# Reading a Nanobody Interface on Immunity Protein 53

The target is immunity protein 53 from an unclassified Pelosinus species.

Target sequence: MNVIKLLEEWYISNCEGDWEHDWNVKIQSVDMLGWLISINLVDTRVDGKEFPVYKVERSVDDWVHCKVENSIFNGSGGAGNLEEILIVFITWLVKVDKNFRKKK

Starting binder, a nanobody, with each chain numbered sequentially from its first residue: QVQLVESGGGLVRPGGSLRLSCAASGSSFKFLEMGWYRQAPGKQRELVARIFYVGFTDYADSVKGRFTISRDNAKNAVYLQMNSLKPEDTAVYYCNAIDILDLDAEYWGQGTQVTVSS

Here is the predicted structure of the unmutated complex.
Amino acid sequence: MNVIKLLEEWYISNCEGDWEHDWNVKIQSVDMLGWLISINLVDTRVDGKEFPVYKVERSVDDWVHCKVENSIFNGSGGAGNLEEILIVFITWLVKVDKNFRKKK
Amino acid sequence: QVQLVESGGGLVRPGGSLRLSCAASGSSFKFLEMGWYRQAPGKQRELVARIFYVGFTDYADSVKGRFTISRDNAKNAVYLQMNSLKPEDTAVYYCNAIDILDLDAEYWGQGTQVTVSS
């Protein structure tokens, strides 16, 4: 399974009520060769859970910044870093959401 | 697919320190949740510490403040620095890895003995 399928599974497992009617997950490319990801956490199982800010800068083109503010996950990164932004989010979900990807 | 080799165990006096190492080889290291479990005679195996590729950590309450888990992604290795050791820490310590993209893919090391005694 890959990070996209894990994101889909999490989205489906949390889709109840009005959450799914909003811009719950946005993935955008930006004109300076980068990515922005916004994920609305309101009414999900992880709303209010602590997110340690993740910042790495390996070069001018290779960087990832992720934080949670106002119940929104905000990730950004260089053009090659879309997968890493999603890995940061999924890794956090595995840590804080007891019902997501339970160990067998 | 993934092989885990522990080292660094031994005999130490109460209050002493040890550093455990776990080297991983085989499949991709970057998606592994890695950790240390321990098992004392007659007891169930218990989690000691976990670390994710992106650096998030989790500790058992009994070891918080005394043990530190870290990883070196360039060397495909995970370390457990154990300070202020107590006789209660005596156990076989096992390195563990789980692929966060495939939770059925769980791997264990052979174990390394840690003994804390006067």

Every structure and every binding outcome below is a computed estimate, not a measurement, and would need experiments to confirm it.

## I98L

Following I98L, a mutation in CDR3, how does the binder compare with the current lead, here the starting design, in its binding to the target?

Prediction: It binds comparably. In the lead, I98 sits at the fringe of the interface, just reaching target K103. L98 makes no lasting contact with the target, while the binder's I100 gains one with target T91. Leucine and isoleucine are equally greasy and similar in size, which may be why so little changes. The lead stays as it was.

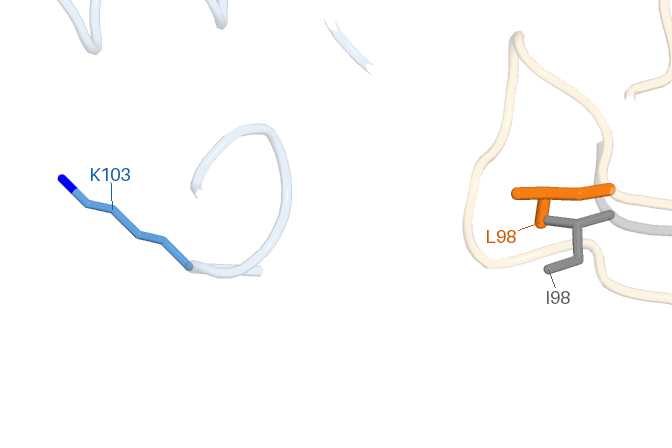
Close-up of I98L near target K103, with the old side chain in gray, the new one in orange and the target in blue. Each close-up shows one of several predicted models, with close polar atoms joined by dashes; a bond that most other predictions lack is treated as absent in the text.

## D104G

How is the favourability of binding affected by D104G, late in CDR3?

Prediction: It goes down. D104 has no steady contact with the target in the lead, so no obvious partner is lost. The variant's modelled pose is too uncertain to read, and the contacts therefore don't explain the drop. One possible inference is that this spot prefers a polar side chain, which glycine lacks. The mutation is not kept.

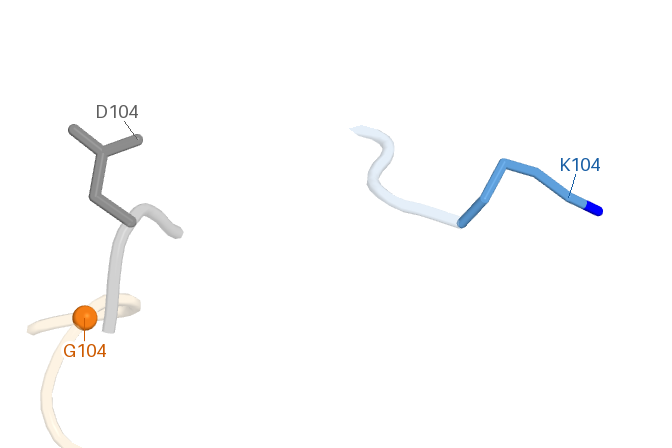
Close-up of D104G, with target K104 drawn.

## D104F

Would D104F, at the same CDR3 position, help or hurt the interaction with the target?

Prediction: Hurt. The starting point is again an aspartate without a steady target contact, and again the variant has no pose reliable enough to interpret. Phenylalanine is large and greasy where aspartate is small and charged, so a poor fit with polar surroundings is a reasonable guess, though no contact demonstrates it. The lead keeps D104.

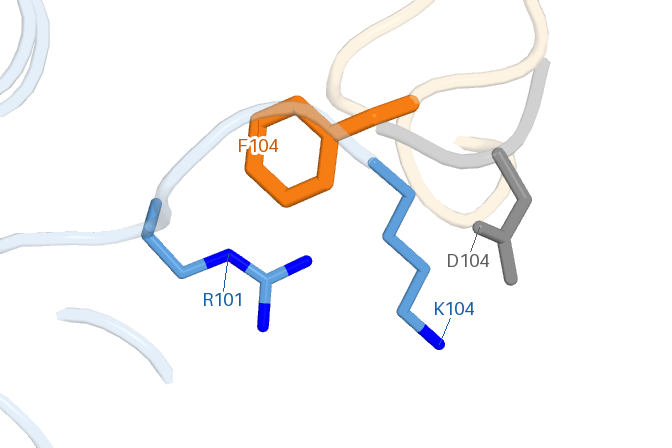
Close-up of D104F laid onto the earlier design's pose, with target R101 and K104 drawn.

## R50Q

Sort R50Q, in CDR2, into one of three bins: stronger binder, weaker binder, or no change.

Prediction: No change. R50 lies close to target K103, and both are positively charged. Q50 removes that clash of like charges but finds no steady contact of its own. The modelled pose also shifts: F52 loses target T91 and V94, and V54 loses target Y54, while F31 gains contact with target E84, and Y53 gains a hydrogen bond to E84 and contact with V88. The relief of repulsion may simply be offset by the lost greasy contacts. The lead keeps R50.

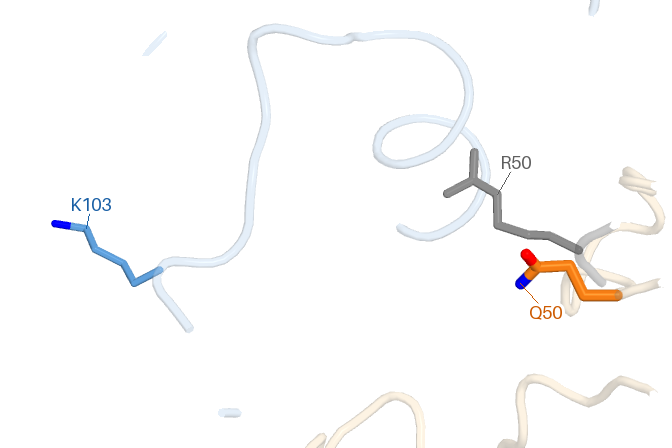
Close-up of R50Q, with target K103 drawn.

## F52S

Does F52S, in CDR2, do anything to binding at all?

Prediction: Not really; it comes out neutral. F52 rests against target T91, V94 and K95, and the much smaller S52 keeps only K95. The pose shifts, costing F56 its contact with T91 and T57 its backbone hydrogen bond to K95. In return, F31 meets target E84, and Y53 touches target Y54 and hydrogen-bonds to E84. These gains plausibly make up for the lost aromatic bulk. The lead is unchanged.

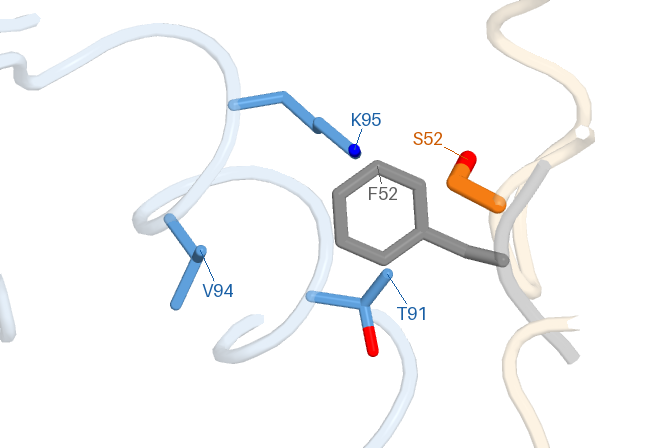
Close-up of F52S, with target T91, V94 and K95 drawn.

## D104Q

Estimate whether D104Q improves, impairs or maintains binding.

Prediction: It likely maintains it. Neither D104 nor Q104 holds a steady contact with the target. Glutamine drops the negative charge but remains polar, so the charge itself seems dispensable here, and polarity may be what the position tolerates. That reading is tentative, since no contact supports it directly. The lead keeps D104.

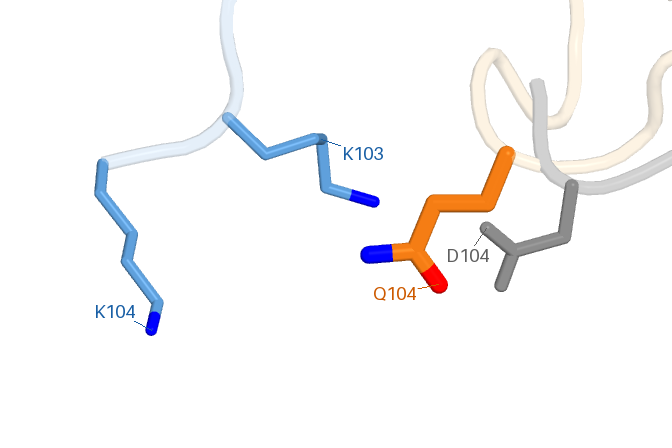
Close-up of D104Q, with target K103 and K104 drawn.

## F52M

Following F52M, how does the binder compare with the current lead in its binding to the target?

Prediction: It binds worse. The lead's F52 covers target T91, V94 and K95, but the variant gives no trustworthy pose, so what M52 does there is unknown. Loss of the aromatic ring is not a sufficient explanation, because F52S loses it too and is predicted to hold steady. The cause stays open, and F52 remains in the lead.

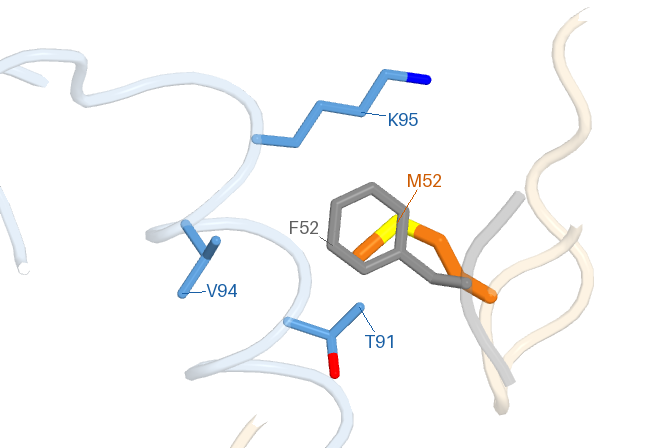
Close-up of F52M, with target T91, V94 and K95 drawn.

## D104P

How does D104P, in CDR3, affect the favourability of binding?

Prediction: It goes down. As before, D104 has no steady target partner to lose, and the variant's pose cannot be read with confidence. Proline is nonpolar, like the glycine and phenylalanine tried here, whereas the polar glutamine is tolerated. That pattern fits a preference for polar side chains, but it is only an inference. The lead keeps D104.

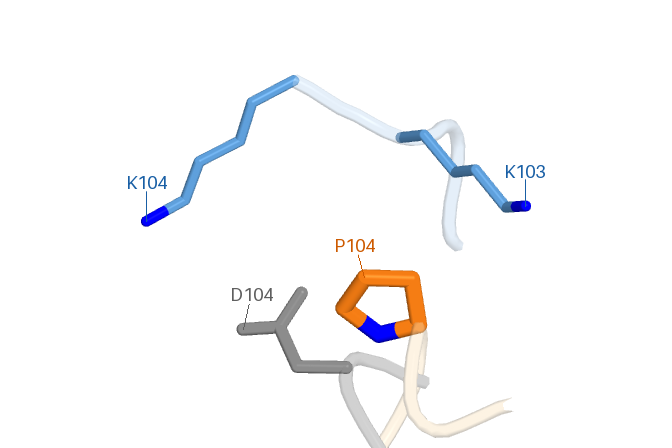
Close-up of D104P, with target K103 and K104 drawn.

## F52T, F56W and D99S

Would F52T and F56W in CDR2, made together with D99S in CDR3, help or hurt the interaction with the target?

Prediction: Help. T52 keeps F52's contacts with target T91 and K95 but gives up V94. W56 stays against target F51, P52, T91 and W92, losing K95. Position 99 has no steady contact before or after. Elsewhere, K30 gains target I87, L101 gains M1 and L103 gains V94, while V54 loses T91 and T57 loses its backbone hydrogen bond to K95. Tryptophan's larger aromatic surface may suit the greasy patch around position 56, but the three mutations arrive together and none can be credited alone. All three carry forward into the new lead.

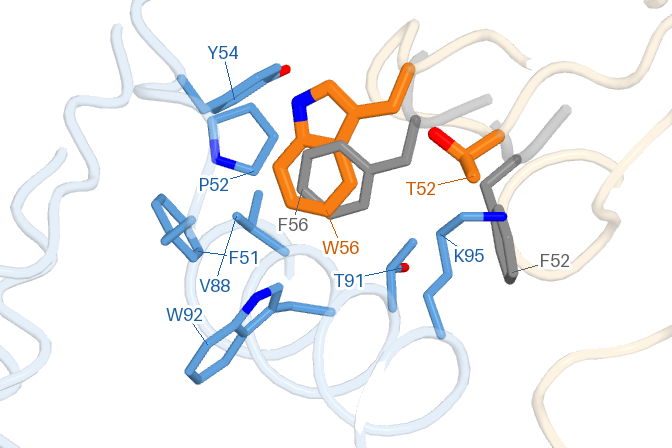
Close-up of F56W and F52T, with target F51, P52, Y54, V88, T91, W92 and K95 drawn.

## V54I

Sort V54I, in CDR2, into one of three bins: stronger binder, weaker binder, or no change.

Prediction: No change. V54 touches target Y54 and V88, and the slightly larger I54 adds T91. Meanwhile W56 gives up target F51 and T91 for K95 and V96, L101 loses M1, and Y53 gains a hydrogen bond to E84. The extra bulk seems to be balanced by these rearrangements. The lead keeps V54.

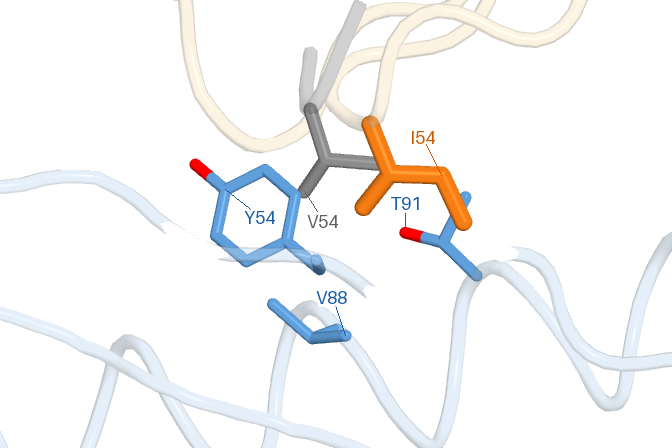
Close-up of V54I, with target Y54, V88 and T91 drawn.

## F31L, W56Y and D104N

Does the combination of F31L in CDR1, W56Y in CDR2 and D104N in CDR3 do anything to binding at all?

Prediction: Yes, it weakens it greatly. In the lead, F31 touches target I87, W56 covers F51, P52, T91 and W92, and D104 now meets K103. The variant has no dependable pose, so the fate of these contacts is unknown. The set removes one aromatic ring, shrinks another and deletes a negative charge beside a lysine; any of these could contribute, and the trial cannot separate them. None is kept.

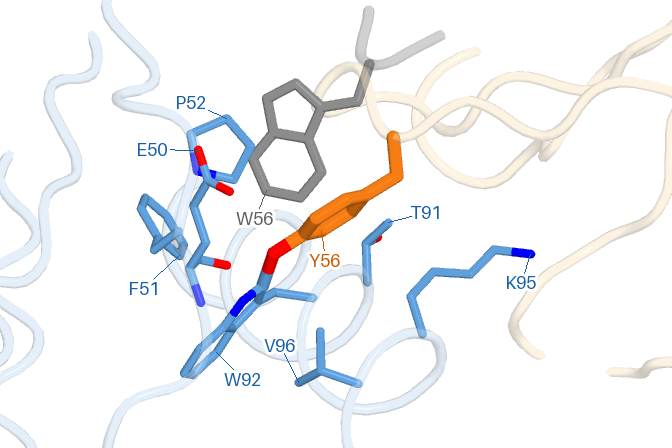
Close-up of W56Y, with target E50, F51, P52, T91, W92, K95 and V96 drawn.

## F31Y

Estimate whether F31Y, in CDR1, improves, impairs or maintains binding.

Prediction: It likely improves it. F31 rests on target I87. Y31 keeps that contact, adds E83 and forms a hydrogen bond to E83, at the cost of L101's contact with M1. Tyrosine retains the aromatic ring and adds a polar hydroxyl, which plausibly suits a site where a greasy residue sits beside an acidic one. Y31 carries forward into the new lead.

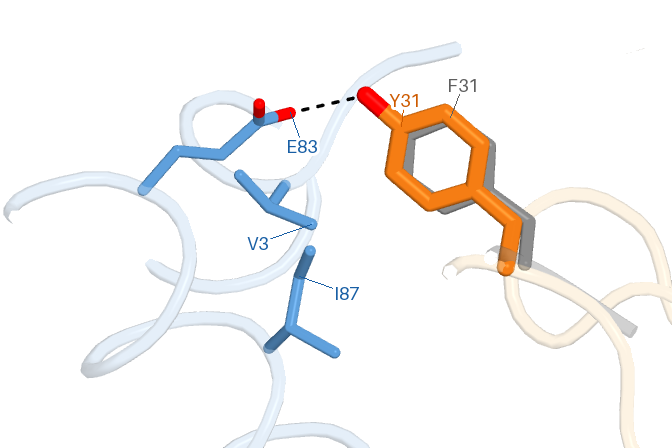
Close-up of F31Y, with target V3, E83 and I87 drawn.

## I98V

Following I98V, in CDR3, how does the binder compare with the current lead in its binding to the target?

Prediction: It binds comparably. Neither I98 nor V98 has a steady contact with the target, and valine is only slightly smaller and just as greasy. With no partner at stake, a small change in size would be expected to matter little. The lead keeps I98.

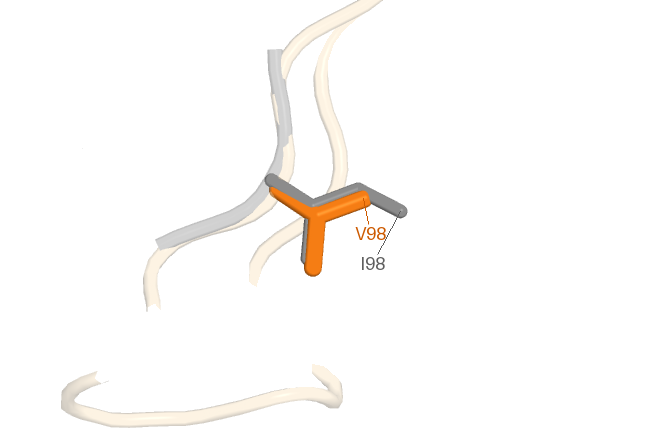
Close-up of I98V, where no target residue is close enough to be drawn.

## W56F

How is the favourability of binding affected by W56F, in CDR2?

Prediction: It goes down sharply. W56 lies against target F51, P52, T91 and W92. F56 keeps P52 and picks up K95, but loses the other three. Both side chains are aromatic, so aromaticity alone is apparently not enough in this lead; the larger surface of tryptophan seems to matter. W56 stays.

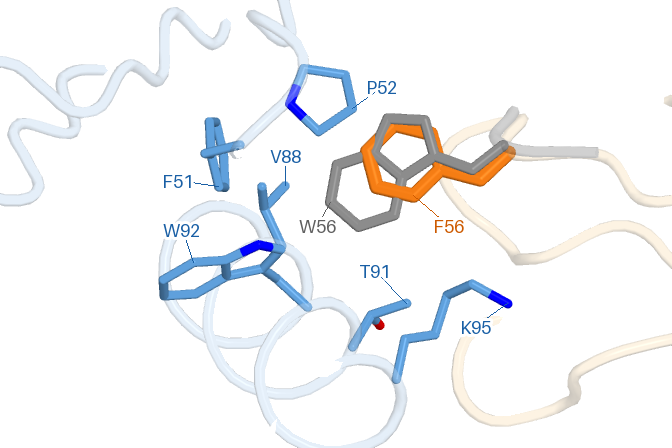
Close-up of W56F, with target F51, P52, V88, T91, W92 and K95 drawn.

## S28D

Would S28D, in CDR1, help or hurt the interaction with the target?

Prediction: Neither, really. S28 and D28 both lack a steady target contact, and the only listed difference is that T52 loses K95. The added negative charge appears to find no partner on the target, which fits the flat result. The lead keeps S28.

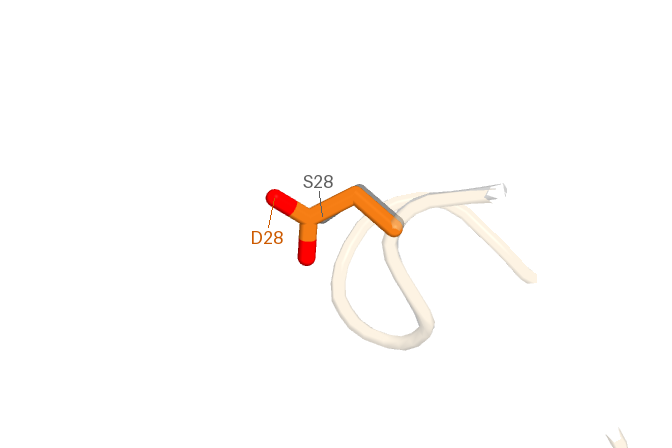
Close-up of S28D, where no target residue is close enough to be drawn.

## Y53P

Sort Y53P, in CDR2, into one of three bins: stronger binder, weaker binder, or no change.

Prediction: Stronger binder, by a large margin. Y53 touches target E84 and I87, whereas P53 only grazes I87 and T91. The gains come from its neighbours: V54 picks up target I87 and T91, and W56 picks up V88, though T52 loses K95. A smaller side chain at 53 may leave room for those greasy neighbours to settle closer. P53 carries forward into the new lead.

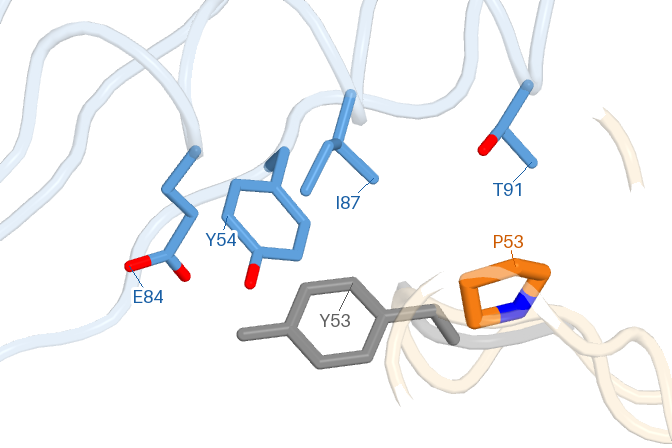
Close-up of Y53P, with target Y54, E84, I87 and T91 drawn.

## P53Y, I100A and L103T

Does the combination of P53Y in CDR2 with I100A and L103T in CDR3 do anything to binding at all?

Prediction: Yes, it weakens it greatly. Y53 returns to target E84. A100 exchanges I90 for I87, and T103 gives up V94 and R101 for hydrogen bonds with M1, one from its side chain and one between backbones. The pose shifts, and K30's salt bridge and Y31's hydrogen bond, both to E83, disappear, as does V54's contact with I87. Less greasy surface in CDR3 may contribute, but the shares of the three mutations cannot be separated. None is kept.

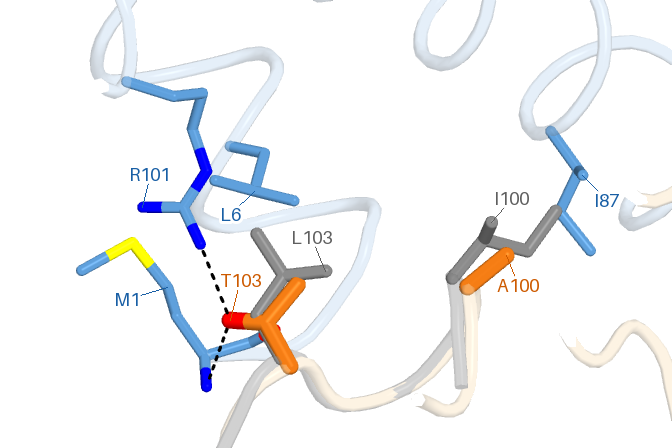
Close-up of L103T and I100A, with the old binder laid onto the new pose and target M1, L6, I87 and R101 drawn.

## The final design

The lead after the last trial is the best design overall, predicted to bind far better than the start. It carries F31Y, F52T, Y53P, F56W and D99S.

Final binder sequence: QVQLVESGGGLVRPGGSLRLSCAASGSSFKYLEMGWYRQAPGKQRELVARITPVGWTDYADSVKGRFTISRDNAKNAVYLQMNSLKPEDTAVYYCNAISILDLDAEYWGQGTQVTVSS

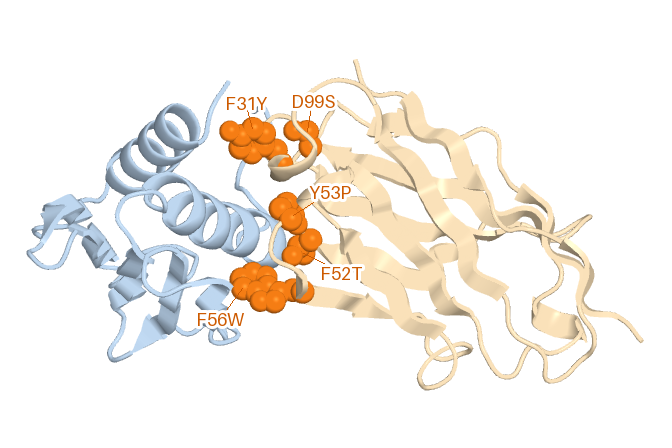
The whole final complex, with the target in pale blue, the binder in pale orange and the side chains that differ from the start as orange spheres.

## What this target wants from a binder

The predictions favor a greasy CDR2 centre. Position 56 wants tryptophan against target F51, P52, V88, T91 and W92; in the later lead, even phenylalanine costs a great deal. Position 54 wants a branched aliphatic side chain, and valine and isoleucine score alike. Position 53 favors proline, which touches little itself while its neighbours gain contacts. Threonine at 52 works in the final design, but its own share is unproven.

In CDR1, tyrosine at 31 is favored over phenylalanine because it can pair an aromatic ring with a hydrogen bond to target E83. K30 also forms a salt bridge with E83, although no variant tests it.

In CDR3, I100, L101 and L103 supply greasy contacts along target I90, M1, N2, V3 and V94. Trimming 100 and 103 looks unwise, but that was seen only alongside the loss of P53. Position 104 tolerates glutamine, while glycine, phenylalanine and proline are predicted to weaken binding for reasons the contacts do not show. Positions 28 and 98 appear forgiving to the changes tried, so effort is better spent where side chains meet the target.